The target was a fibronectin type-III domain-containing protein from the PVC group, with this sequence: MYWKKLAVMGCCLIGLGVEARSQERPYIRRVDRTTASMDREIRSSSLMGSRMPKFLDERAGTRETFVVRWKAPRQGLDAGVLVLFEYKQGREDGVKNLHIKYPFRVAGERVSEFVVSEKAIERAGPLYAWRVRIVLRGRLLAEERSASWK

The starting design was a 91-residue minibinder: MRDATLEEATERAEAAKERYKAEDGAKYVVIIFNQDGDAFIHPLFVGEEAEEEYEAFVEDARELLRTDPSIRAVYVARIDENGNIKIERLD

Folding the sequences together gives this model.
Amino acid sequence: MYWKKLAVMGCCLIGLGVEARSQERPYIRRVDRTTASMDREIRSSSLMGSRMPKFLDERAGTRETFVVRWKAPRQGLDAGVLVLFEYKQGREDGVKNLHIKYPFRVAGERVSEFVVSEKAIERAGPLYAWRVRIVLRGRLLAEERSASWK
Amino acid sequence: MRDATLEEATERAEAAKERYKAEDGAKYVVIIFNQDGDAFIHPLFVGEEAEEEYEAFVEDARELLRTDPSIRAVYVARIDENGNIKIERLD
């Protein structure tokens, strides 16, 4: 049986094929970014000359909502899982963060939401890079980042 | 003159209800604001363990309010089977 050890590796209770079942590896399915946007206003402002219309000045500006859909193993992760949302803004140096702690054993499909307020964006500028990490007891379990994260 | 964080928490709870209405019944939403006004939201507690998970999260959030000065407010929302939202601020 030349390499029919493939059958053993592919389906058996042994190590490599069981890593997800025994190692409790979560993964991030997707991160959806929703901006309270003025995209059409930008085009309108160029038609109205070089100035933004006055009604835009009285809006709250932009708000960024990040919806993190992720999956914990069916067996669960021990209590204390952190979902970290880190981001960078154009007018300030450094990395800012928000986080959610799960104070219970977490299994299955999960959603964590993060909102960066209009006031924070007005002060420090738009977000140009972000990263989501899932951490348990200081151990990085999963990560997703925007293409611009460096 | 209304509490600005209550108004925003109400908006967030309504948005969570709408965003997850196709899921198997969102019942509870926890909304945490920091001093900068940013929010982190736990929008979905479903299934038989939902109440226990929600209660654990709320207990942890109360502790966070007591121990972390960067936390401004925590709101909790309960969504009934008719879609009505009851929202309250944690102490």
């Amino acid at each position: 049986m030349y390499w029919k050890k493939l059958a053993v590796m592919g389906c058996c209770l042994i190590g490599l094929g069981v890593e997800a079942r025994s190692q409790e590896r979560p993964y991030i399915r997707r991160v959806d970014r929703t901006t309270a946007s003025m995209d059409r206003e930008i085009r309108s402002s160029s038609l109205m000359g070089s100035r933004m219309p006055k009604f835009l000045d009285e809006r709250a500006g932009t708000r960024e909502t990040f919806v993190v859909r992720w999956k914990a193993p069916r067996q669960g992760l021990d209590a204390g899982v952190l979902v970290l949302f880190e981001y960078k803004q154009g007018r300030e140096d450094g990395v800012k963060n928000l986080h959610i702690k799960y104070p219970f054993r977490v299994a299955g499909e999960r959603v964590s939401e993060f909102v960066v307020s209009e006031k924070a964006i007005e002060r420090a500028g738009p977000l140009y890079a972000w990263r989501v990490r899932i951490v348990l007891r200081g151990r990085l379990l999963a990560e997703e980042r925007s293409a611009s994260w460096k | 003159m209304r509490d600005a964080t209550l108004e925003e928490a109400t908006e967030r709870a309504e948005a969570a209800k709408e965003r997850y209405k196709a899921e198997d019944g969102a019942k509870y939403v926890v909304i945490i604001f920091n001093q900068d006004g940013d929010a982190f939201i736990h929008p979905l507690f479903v299934g038989e363990e939902a109440e226990e998970e929600y209660e654990a999260f709320v207990e942890d959030a109360r502790e966070l309010l007591r121990t972390d000065p960067s936390i401004r407010a925590v709101y909790v929302a309960r969504i009934d089977e008719n879609g009505n939202i009851k929202i309250e601020r944690l102490d």

The site lay mostly on the target's strands. The binder's second strand paired backbone to backbone with target E113 and V115, while its helices reached hydrophobic patches and basic residues nearby. All structures and binding changes here were computed, not measured.

## Mutant 1: D38->E/F45->V

Both swaps sat on the binder's second strand. D38 rested against target L98 and hydrogen-bonded to the backbone and side chain of S117, while F45 touched target F104. Together, the swaps greatly weakened predicted binding.

E38 kept target L98 but traded S117 for Y87, and V45 made no lasting contact. Either loss could have been responsible.

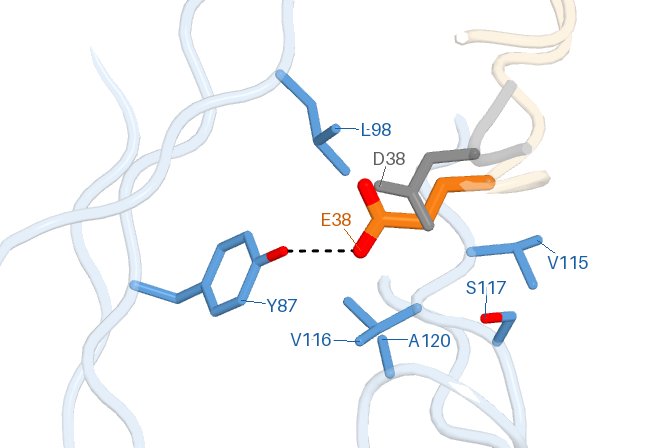
D38->E, with the old side chain gray, the new one orange, and target residues including Y87, L98 and S117 blue. Throughout, dashed lines are the polar contacts of just the one model drawn; the text counts only contacts that most of the models share.

## Mutant 2: D38->L/P43->K

Leucine replaced the aspartate bonded to target S117, and lysine replaced a second-strand proline touching target V111. Per the model, the pair probably impaired recognition severely.

The binder could not be placed reliably, so its new contacts were unknown. Lost hydrogen bonds and a charge beside valine were both plausible causes.

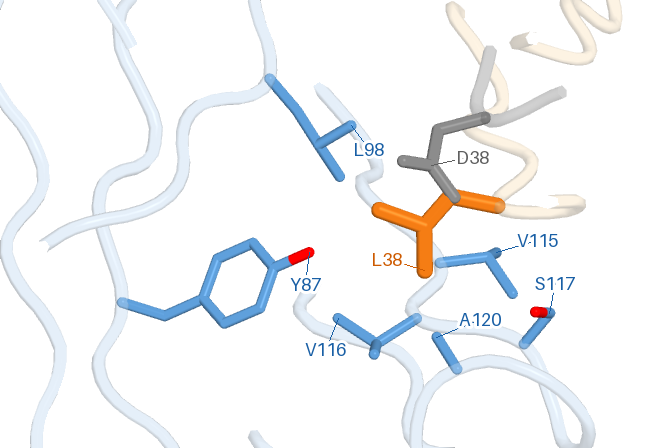
D38->L beside target L98, V116 and S117.

## Mutant 3: E23->W/F40->K

Binder loop residue E23 formed a salt bridge with target R69, and second-strand F40 lay against target L98 and I100. Following these swaps, the complex was predicted to be far less stable.

No dependable arrangement emerged. Removing the bridging acid or putting lysine on a hydrophobic patch might each have hurt.

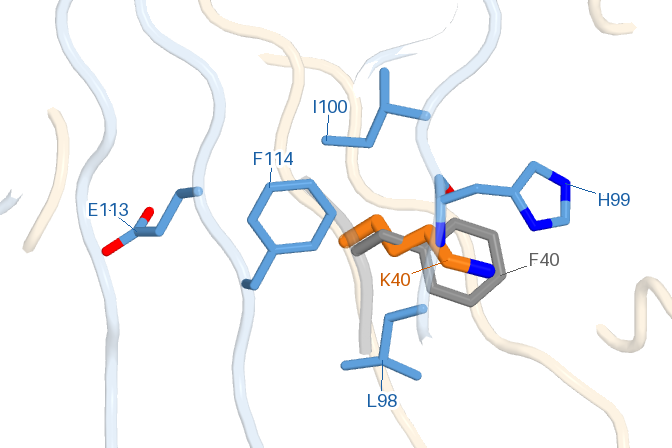
F40->K near target L98, I100 and F114.

## Mutant 4: D38->S

This swap shortened the binder side chain that met target L98 and S117. It weakened predicted binding.

Serine still touched L98 and bonded to the S117 backbone, but missed the S117 side chain. That suggested aspartate's branched carboxylate mattered because it could engage both.

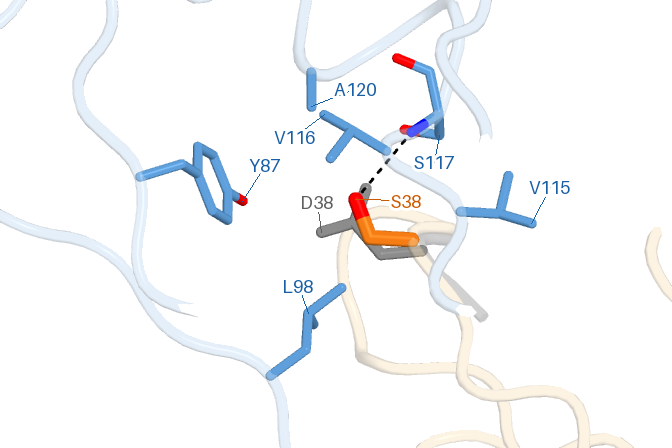
D38->S beside target L98 and S117.

## Mutant 5: K17->F/D38->E

K17, in the binder's first helix, had no regular partner on the target, whereas D38 held target L98 and S117. The model indicated that recognition probably suffered badly.

Neither new residue settled against the target. Glutamate again failed to hold S117, perhaps because it was too long, though a contribution from F17 could not be excluded.

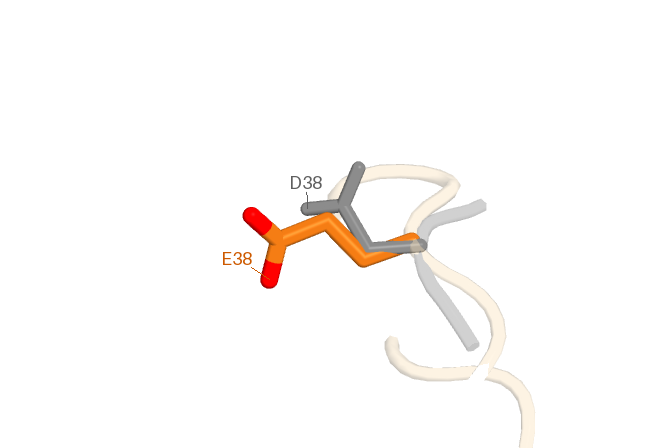
D38->E, with the old binder overlaid on the new pose and no target residue near enough to draw.

## Mutant 6: E53->A

E53, in the binder's second helix, leaned on target F104 and formed a salt bridge with R110. With alanine there, the modelled complex was much less stable.

A53 still touched F104, pointing to the missing salt bridge as the likely cause. Some distant contacts also disappeared, including the hydrogen bond from binder Y20 to target E113.

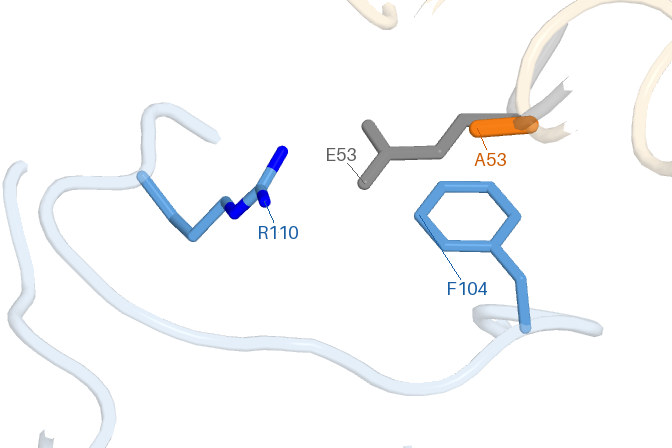
E53->A with target F104 and R110.

## Mutant 7: D60->W

Farther along that helix, D60 paired with the charge of target K101 and touched P103. Swapping in tryptophan left predicted binding about as it was, and the parent sequence was kept.

The large ring lay across target H99, K101 and P103. Broader packing may have made up for the lost salt bridge.

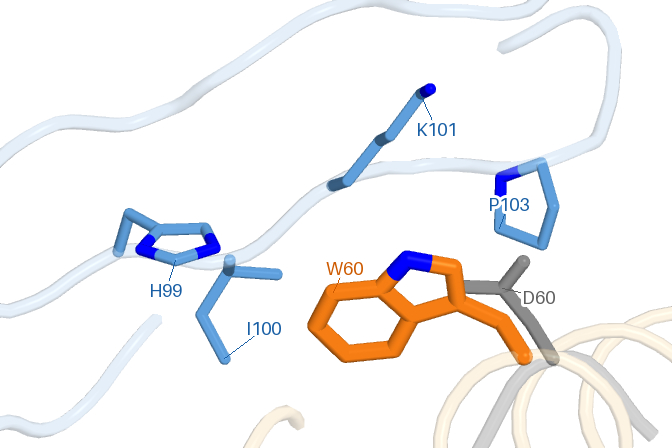
D60->W near target H99, K101 and P103.

## Mutant 8: A56->L

A56, also in the binder's second helix, only grazed target P103 and F104. According to the model, leucine probably left recognition intact, and it was not carried forward.

L56 made firmer contact with F104. That may have added little because binder F45 and E53 already touched the ring.

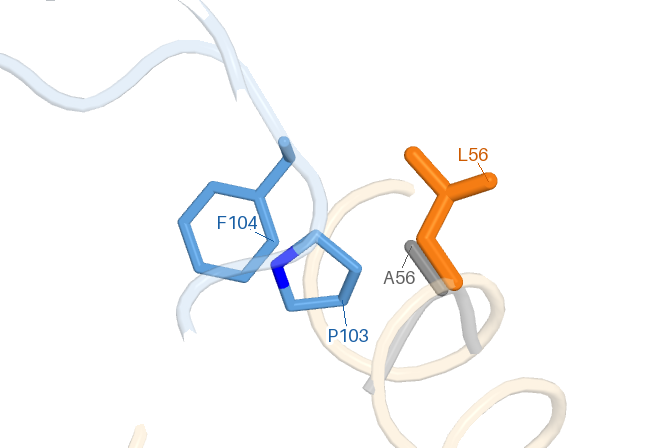
A56->L beside target P103 and F104.

## Mutant 9: E53->L

A hydrophobic side chain of similar size replaced the binder glutamate that met target F104 and R110. Afterward, the computed complex was far less stable.

Leucine kept F104 but could not pair with R110, and binder D60 lost its bridge to target K101. Bulk apparently could not substitute for charge.

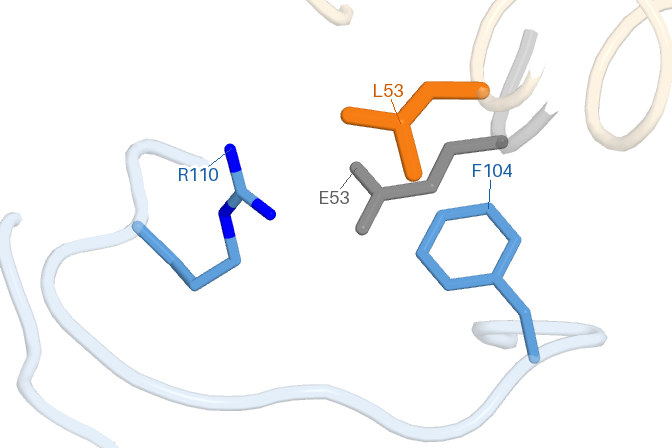
E53->L with target F104 and R110.

## Mutant 10: E53->N

Next, the same partner of target F104 and R110 became a polar but neutral asparagine. This swap sharply weakened predicted binding.

Once more, the F104 contact survived without the salt bridge. The position seemed to need glutamate's negative charge, and possibly its reach.

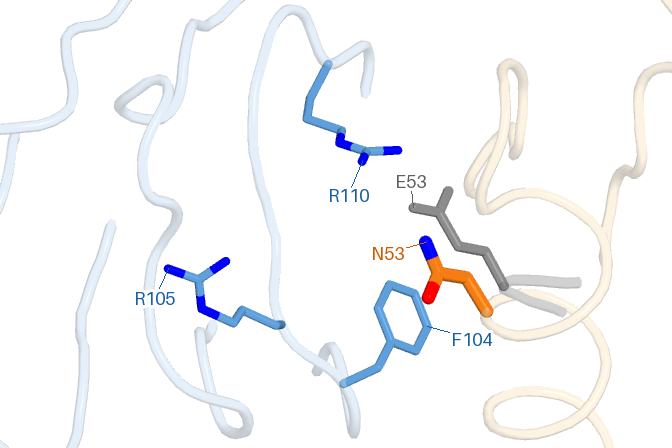
E53->N near target F104, R105 and R110.

## Mutant 11: F40->A/D60->R

Binder F40 covered target L98 and I100, while binder D60 bridged to target K101 and touched P103. Per the model, this pair probably enhanced recognition, and the mutant became the parent sequence.

A40 touched target I100 and F114, and R60 lay along K101 and P103 despite sharing the lysine's positive charge. Alanine may have let the paired strands fit more comfortably, or arginine's long chain may have packed well. Neither swap was tested alone, so neither could take the credit.

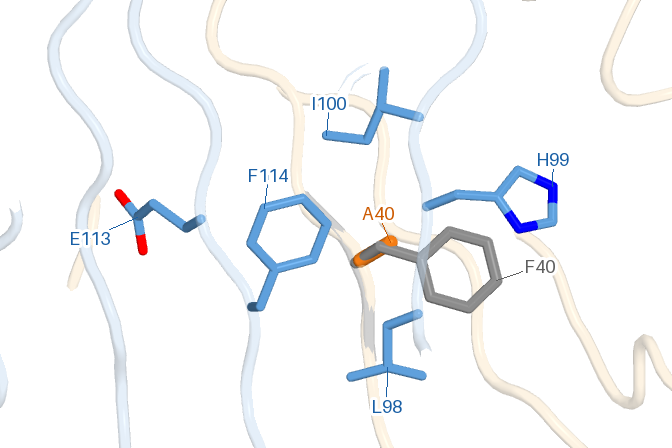
F40->A near target L98, I100 and F114.

## Mutant 12: H42->E

In the new parent sequence, second-strand H42 rested against target Y102. Following the swap, the complex was predicted to be more stable, so E42 was carried forward with A40 and R60.

Glutamate touched target I100 and Y102 and hydrogen-bonded to Y102 and S112. Its carboxylate likely suited these hydroxyl-bearing neighbors. Binder E23 also regained the salt bridge to target R69 seen in the starting design.

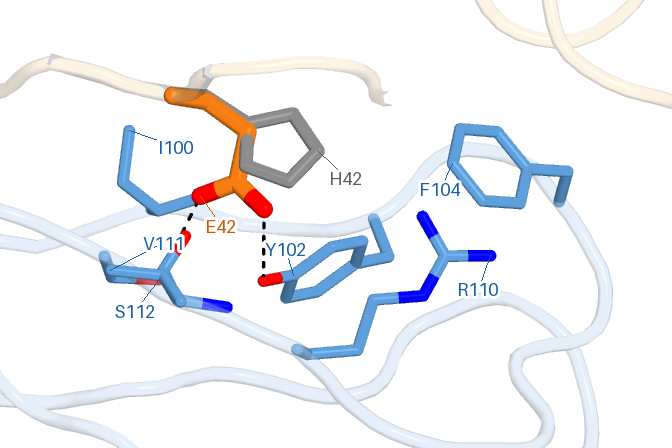
H42->E among target I100, Y102 and S112.

## Mutant 13: Y54->F

Y54, in the binder's second helix, made no persistent contact with the target. Removing its hydroxyl left predicted binding essentially unchanged, and the parent sequence stayed.

F54 found no partner either, which probably explained the indifference.

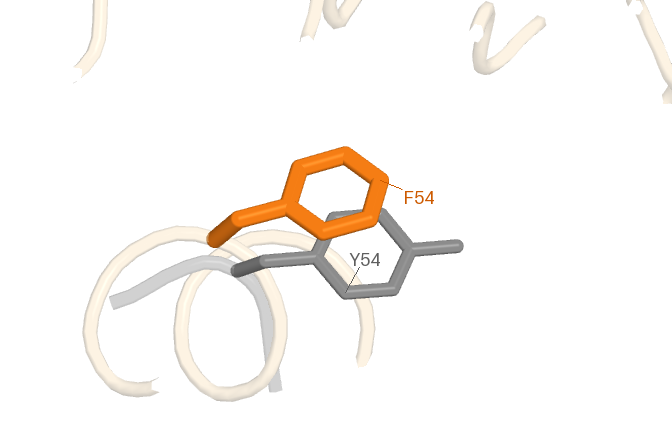
Y54->F, with no target residue close enough to show.

## Mutant 14: E53->L/A73->T

Binder E53 still engaged target F104 and R110, while A73, on the binder's third strand, had no consistent contact. In the model, these swaps probably impaired recognition heavily.

L53 retained only F104, and T73 gained no partner. Since E53->L alone had been costly in the earlier parent sequence, the lost salt bridge was the likelier cause.

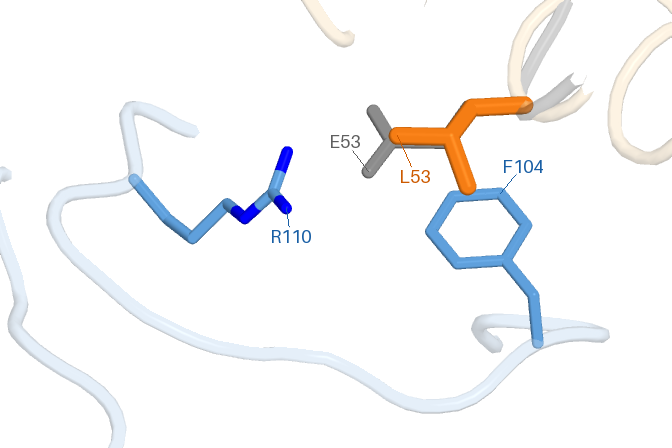
E53->L beside target F104 and R110.

## Mutant 15: V58->I/R66->A

Neither of these residues in the binder's second helix had a lasting hold on the target. After both swaps, the modelled complex was about equally stable, and neither was kept.

The replacements also stayed out of the interface, so they presumably had little to change.

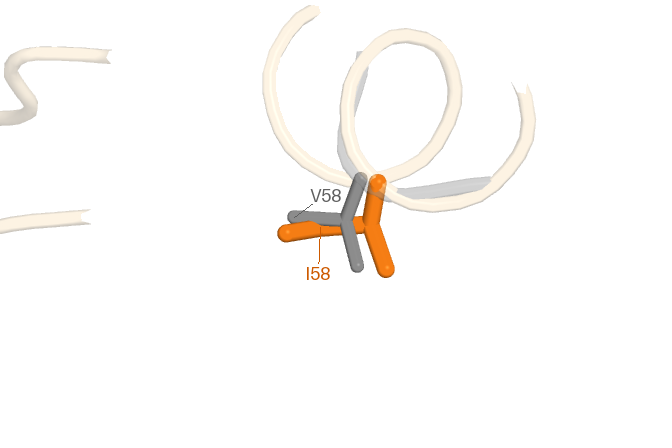
V58->I, with no target residue within drawing range.

## The resulting design

The best design overall was mutant 12, carrying F40->A/H42->E/D60->R relative to the start: MRDATLEEATERAEAAKERYKAEDGAKYVVIIFNQDGDAAIEPLFVGEEAEEEYEAFVERARELLRTDPSIRAVYVARIDENGNIKIERLD

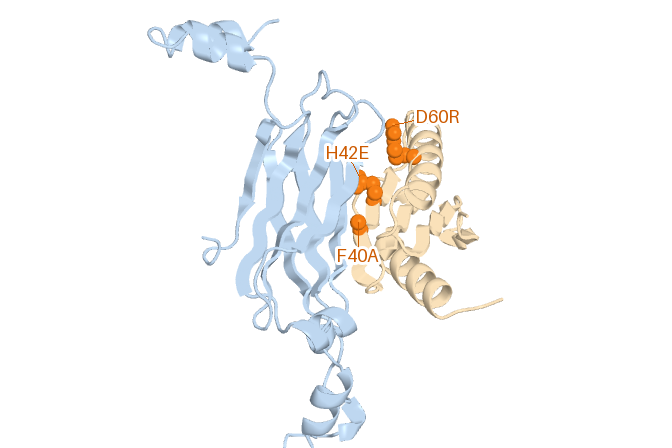
The whole final complex, with the target pale blue, the binder pale orange, and the side chains from F40->A/H42->E/D60->R as orange spheres.

The predictions favored a binder strand paired with target E113 and V115, supported by well-placed acids: aspartate at binder position 38 for target S117, glutamate at 42 for Y102 and S112, and glutamate at 53 for R110. Binder R19, Y20, P43 and F57 added packing in the final model, though none was varied alone.

Around target I100 and P103, the predictions favored a small nonpolar residue at binder position 40 combined with arginine at 60, a position that did not need an acid. Extra bulk at 56 and swaps at 54, 58 and 66 offered no clear gain. The changes to avoid were neutral replacements for binder E53 and serine at 38. Glutamate or leucine at 38 and lysine at 40 or 43 also looked unfavorable, though each was only tried alongside another swap.